# Mutating a nanobody against a RES/Xre antitoxin

The target is the antitoxin of a type II RES/Xre toxin-antitoxin system from Acidobacteriaceae.

Target sequence: MSSATTASTAHASENFAYDWKAVEKGIPLSALEKFSAYSDISMKELLEVVIPPRTLKHRRERKEPLSLDESDRLARVARIYELAVRVYGDRDDGREWLTGPKKRFEGRTALSMLRSESGQRVVEEFLYQIDEGVFA

Starting nanobody (VHH): QVQLVESGGGLVQAGGSLRLSCAASGFTSRIVVMAWYRQAPGKEREWVAAIINSSGKIKYADSVKGRFTISRDNAKNTVYLQMNSLKPEDTAVYYCYVLDGDEYWGQGTQVTVSA

The site comprises helix and loop residues from two stretches of the target, V87 to R104 and F126 to the C-terminal A136. Numbering is sequential along each chain and follows no antibody scheme. Initially, binder V32 and L99 rest against target Y88, while binder V33, W47 and A50 meet target F135. Binder R30 and E103 form salt bridges with target D93 and R104, respectively.

All structures and binding outcomes here are computed predictions, not measurements. Each round mutates the parent, the best design so far, and mutations always refer to the binder.

## Round 1: R30Y and G101W

The R30Y/G101W pair matches the parent in predicted binding and is not kept. It removes the CDR1 salt bridge to target D93 and puts a bulky ring at a CDR3 position that only grazes target K102. The variant cannot be placed reliably, and the separate effects of the mutations are unresolved.

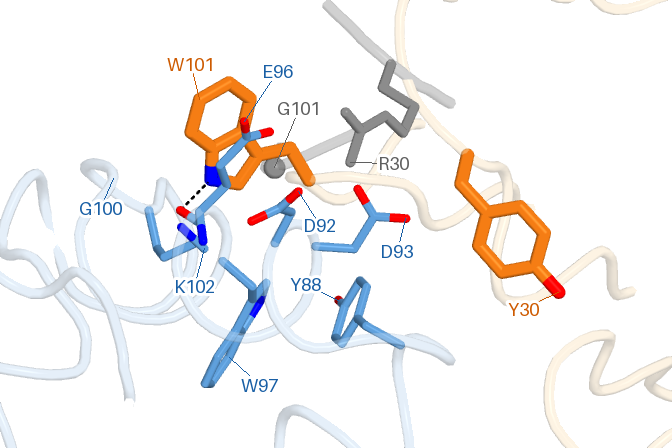
R30Y and G101W near target Y88, D93, W97 and K102, with old side chains gray, new ones orange and target residues blue. The close-ups each come from a single predicted structure, whose polar contacts are dashed; the discussion ignores those that don't recur across predictions.

## Round 2: S54D

When S54D is introduced, the modelled complex is weaker. The parent's CDR2 serine lightly touches target Y88 and G89. The aspartate's position is uncertain, but its charge may be unwelcome near target D90 and D93.

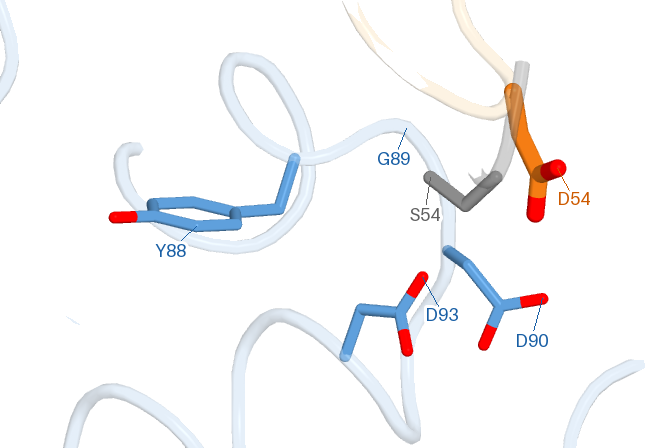
S54D beside target Y88, G89, D90 and D93.

## Round 3: S55R

The binder carrying S55R equals the parent in predicted binding. Binder S55, in CDR2, has no stable target contact, and the arginine variant has no dependable pose that would reveal one. The serine stays.

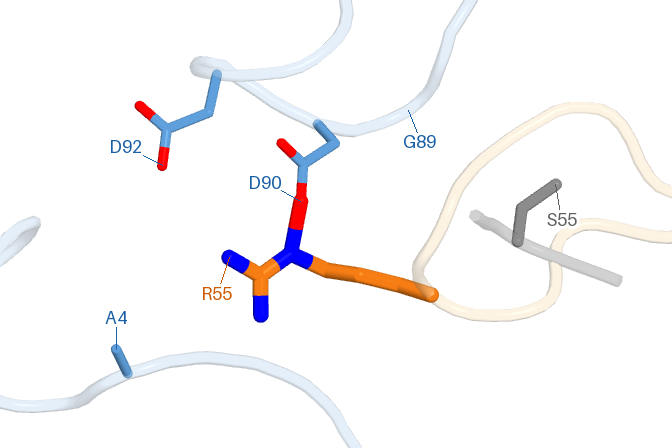
S55R with target G89, D90 and D92.

## Round 4: S55K

Against the parent, the S55K variant ties on predicted affinity. Unlike serine, lysine forms a salt bridge with target D90, and the pose shifts. Binder V33 gains target Y88, and binder W47 gains target A136 and a hydrogen bond to the V134 backbone, while binder K59 leaves target G133. These new contacts bring no net benefit, so the parent stands.

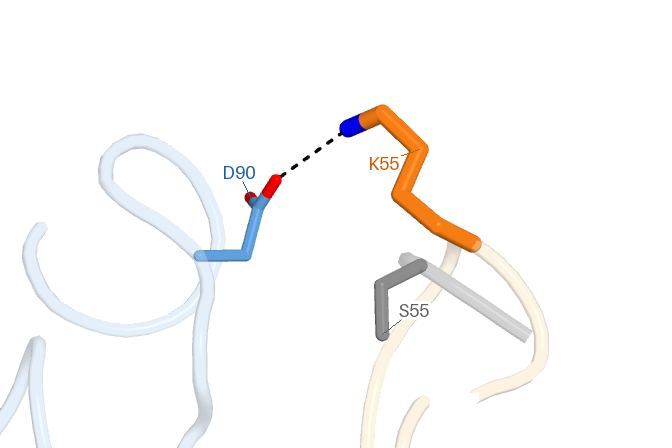
S55K and target D90, with the old binder superimposed on the new pose.

## Round 5: L99Q and D102I

The L99Q/D102I variant is expected to bind more weakly than the parent. In the parent's CDR3, L99 lies against target Y88 and D102 hydrogen-bonds to the target K103 backbone. Making the first polar and the second nonpolar could disrupt either interaction, although no reliable pose is available to check.

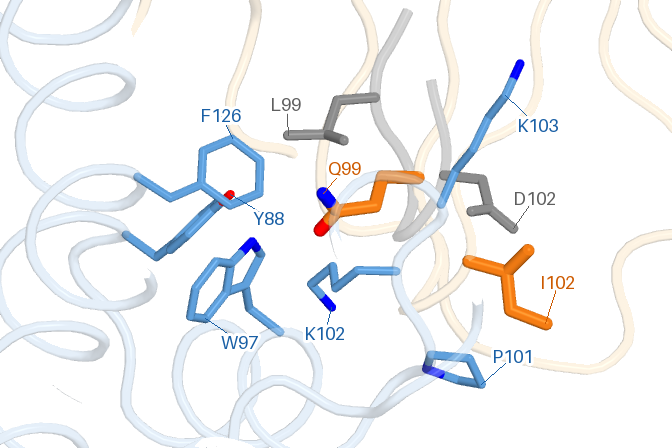
L99Q and D102I with target Y88, W97, K103 and F126.

## Round 6: L99I and E103R

The L99I/E103R pair underperforms the parent in predicted binding. Isoleucine reshapes the side chain that meets target Y88, and arginine replaces the acidic partner of target R104 with a like charge. Repulsion is a plausible cause, but the pose is uncertain and neither mutation is tested alone.

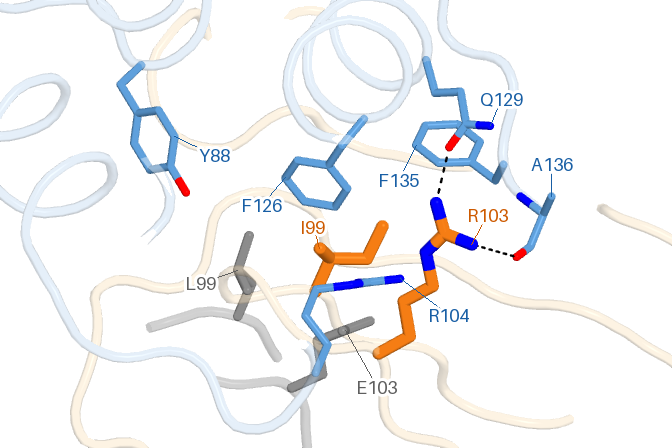
L99I and E103R with target Y88, R104, F126 and F135.

## Round 7: G101M

With G101M, the modelled complex is far tighter, and this variant becomes the parent. Where glycine only brushes target K102, methionine packs against target Y88, D93, E96 and W97, and its backbone hydrogen-bonds to K102. A flexible, nonpolar chain appears to fill unused space beside the aromatic rings. Binder R30 also gains a hydrogen bond to the target Y88 backbone, and binder V33 reaches target I130.

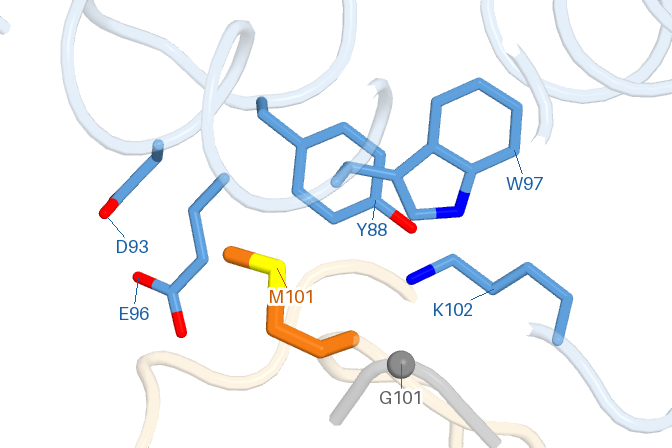
G101M among target Y88, D93, E96, W97 and K102.

## Round 8: R30M and S54R

The binder carrying R30M and S54R falls below the parent in predicted binding. Binder R30 bonds to the target Y88 backbone and pairs with D90 and D93, whereas methionine holds no lasting contact. At binder position 54, a hydrogen bond moves from the backbone of target V87 to that of R86. Losing the positive charge beside the acidic patch is the likelier cost.

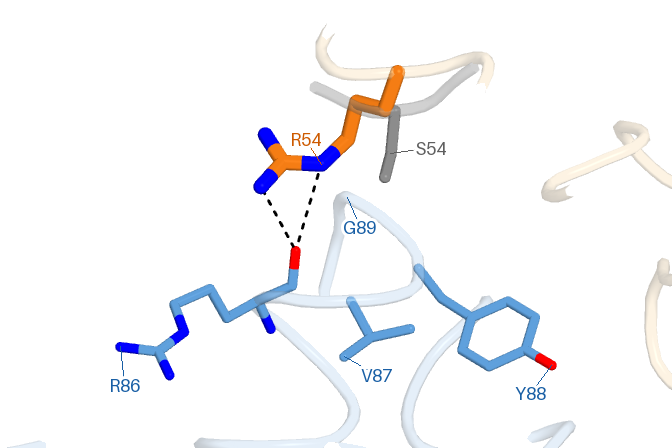
S54R beside target R86, V87, Y88 and G89.

## Round 9: M101T

Against the parent, M101T loses heavily on predicted affinity. Of methionine's target partners, threonine keeps only E96, and the backbone hydrogen bond to K102 disappears. Binder V33 and I52 also lose target I130 and F135, respectively. The short, polar, branched side chain probably cannot reach the aromatic rings.

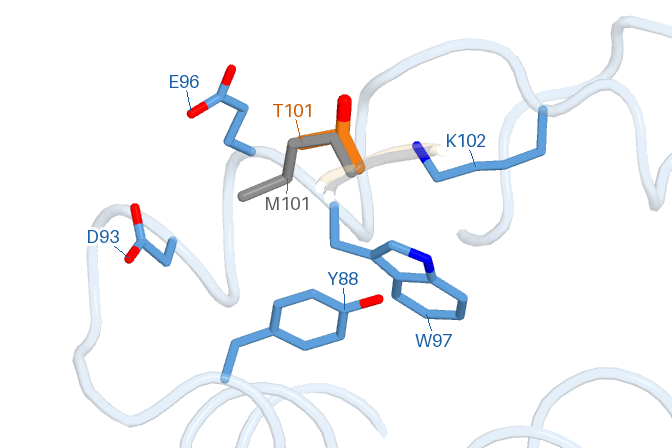
M101T with target Y88, D93, E96, W97 and K102.

## Round 10: L99I and D100N

The L99I/D100N variant is expected to bind more strongly than the parent, and both mutations are carried forward. Their own contacts persist: binder residue 99 lies against target F126 and I130, and the backbone of residue 100 bonds to target Y88. Nearby, binder D102 gains packing with target K102 and K103 and a hydrogen bond to the K103 backbone. CDR3 may settle more favorably, though neither mutation can be credited alone. Isoleucine's acceptance here also points toward E103R as the liability in round 6, albeit on a different parent.

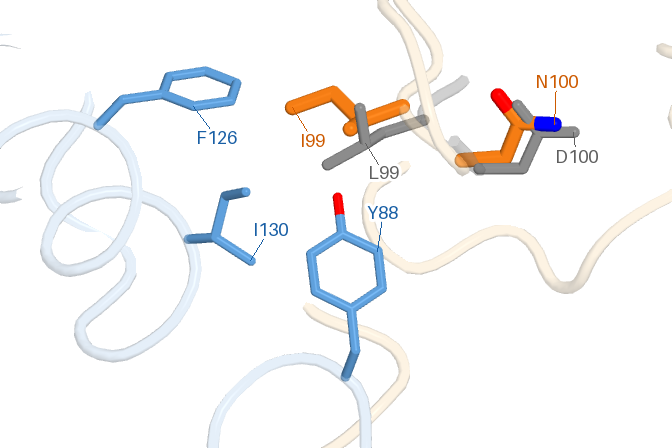
L99I and D100N with target Y88, F126 and I130.

## Round 11: R30K and I52Y

The R30K/I52Y pair trails the parent in predicted binding. Lysine preserves the salt bridge to target D93 but lacks arginine's hydrogen bond to the Y88 backbone. Tyrosine trades isoleucine's packing on target G133 and F135 for I130 and E132, and bonds to the G133 backbone. Binder A50 loses target F135 and binder K59 loses target G133, suggesting that the larger ring disturbs the fit of CDR2 against the target's tail.

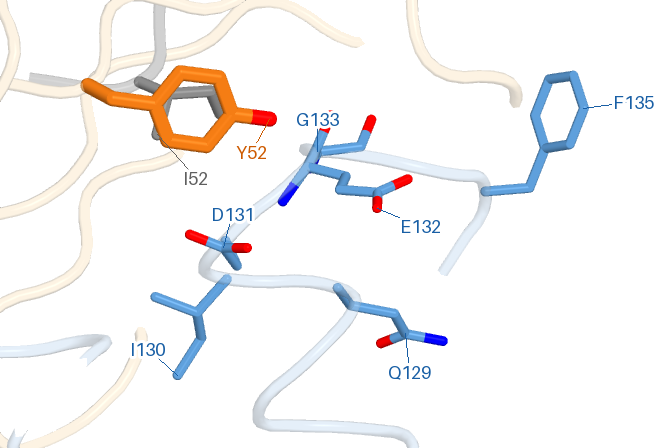
I52Y near target I130, E132, G133 and F135.

## Round 12: S54L and M101L

When S54L and M101L are introduced, predicted binding is about the same, and neither is kept. Binder L54 skims target R86 through G89, where serine skims V87. Binder L101 loses target D93 but retains Y88, E96, W97 and the backbone bond to K102. Leucine thus seems to supply much of the nonpolar packing that methionine does.

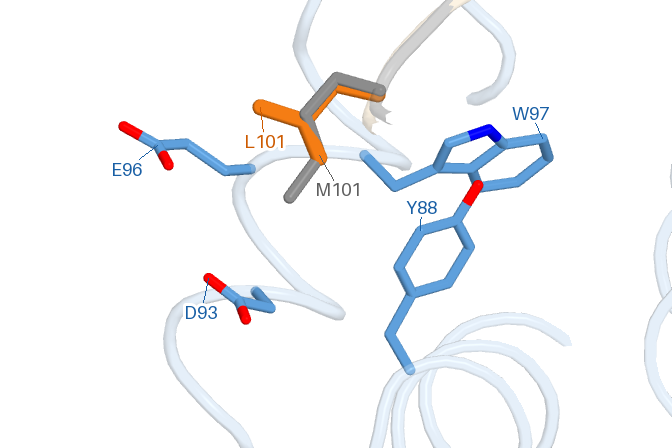
M101L with target Y88, D93, E96 and W97.

## Round 13: I52N and S54T

The binder carrying I52N and S54T outperforms the parent in predicted binding and replaces it. Asparagine gives up packing on target G133 and F135 for a hydrogen bond to the I130 backbone, while threonine, like serine, scarcely meets target V87. Binder W47 gains target V134, binder A50 gains target G133, and binder K59 pairs with target E132, although binder E103 leaves target F126. A compact polar residue at position 52 may let the tail sit closer.

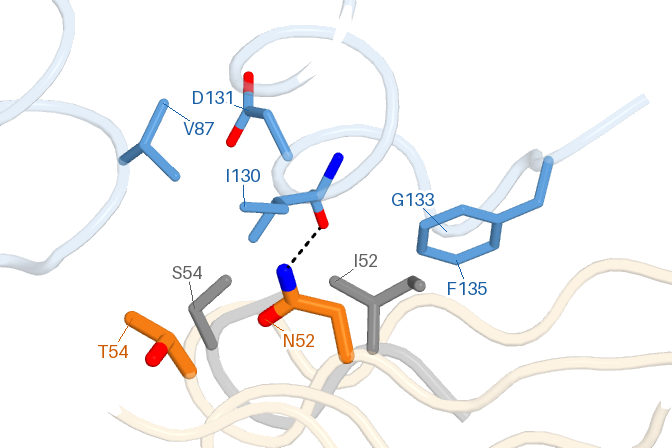
I52N and S54T with target V87, I130, G133 and F135.

## Round 14: T54S and K57R

Against the parent, T54S/K57R is level on predicted affinity and is set aside. Binder position 54 keeps its marginal contact with target V87. Arginine exchanges lysine's salt bridge to target E132 for a hydrogen bond to the D131 backbone, and binder K59 loses its E132 bridge too. The contacts do not explain why these losses cost so little.

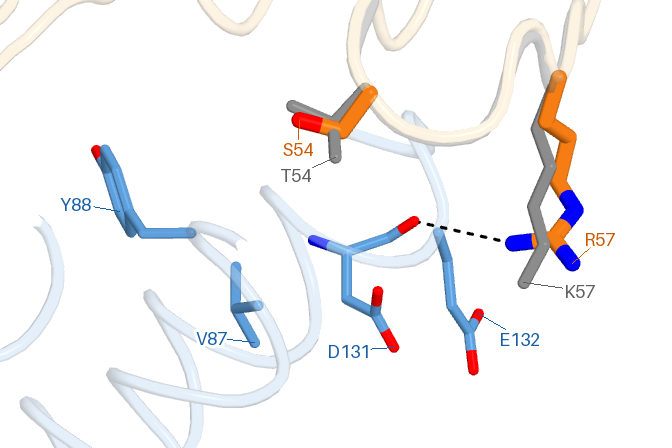
T54S and K57R with target V87, Y88, D131 and E132.

## Round 15: N52K and N100Y

The N52K/N100Y variant is expected to bind far more weakly than the parent. Lysine abandons the target I130 backbone for D131, making a salt bridge, packing and a hydrogen bond to its backbone. Binder residue 100 keeps its backbone bond to target Y88, and binder D102 gains a salt bridge with target K103. However, binder R30 loses its hydrogen bond to target Y88, and binder A50 and K59 lose target F135 and G133, respectively. One or both larger side chains may unsettle the wider interface despite the added charge pairs.

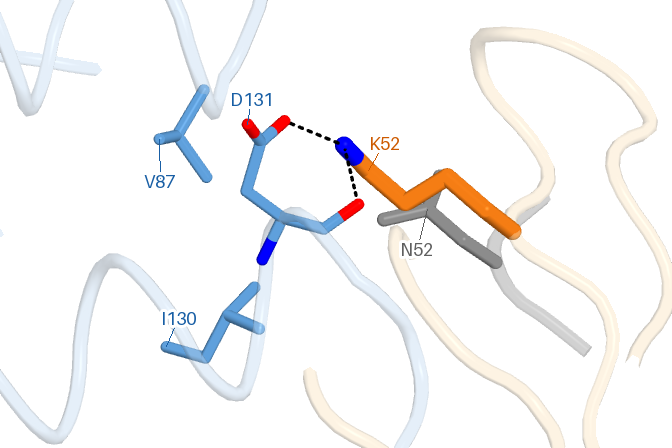
N52K with target V87, I130 and D131.

## The final design

The best design is that of round 13, carrying I52N, S54T, L99I, D100N and G101M. Its predicted binding is far better than that of the starting nanobody, and its interface is modelled with confidence.

Final sequence: QVQLVESGGGLVQAGGSLRLSCAASGFTSRIVVMAWYRQAPGKEREWVAAINNTSGKIKYADSVKGRFTISRDNAKNTVYLQMNSLKPEDTAVYYCYVINMDEYWGQGTQVTVSA

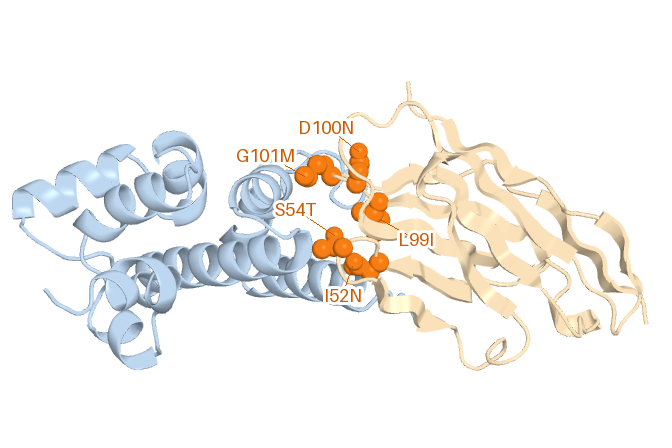
The final complex, with the target pale blue, the binder pale orange and the side chains that differ from the start as orange spheres.

## What this target wants from a binder

The predictions most clearly favor a sizeable aliphatic side chain at binder position 101, against target Y88, E96 and W97. Methionine suits it, leucine appears tolerated, and glycine and threonine fare far worse. Tryptophan, tried only with R30Y, gives no gain. In the rest of CDR3, the favored combination has I99 against target F126 and I130, N100 and D102 making hydrogen bonds that involve backbone, and acidic E103 facing target R104.

Elsewhere, the predictions favor arginine at binder position 30, which serves both target D93 and the Y88 backbone. Nonpolar and aromatic binder residues V33, Y37, W47, A50, Y97 and I99 surround target F135. Beside them, compact N52, introduced with T54, bonds to the target I130 backbone, and binder K57 and K59 face target E132.

The changes to avoid, on these predictions, are aspartate at binder position 54 and threonine or glycine at 101. Paired mutations also argue, less directly, against bulky residues at 52, loss of R30, charge reversal at 103, and a polar 99 combined with a nonpolar 102. An added salt bridge does not by itself ensure better predicted binding.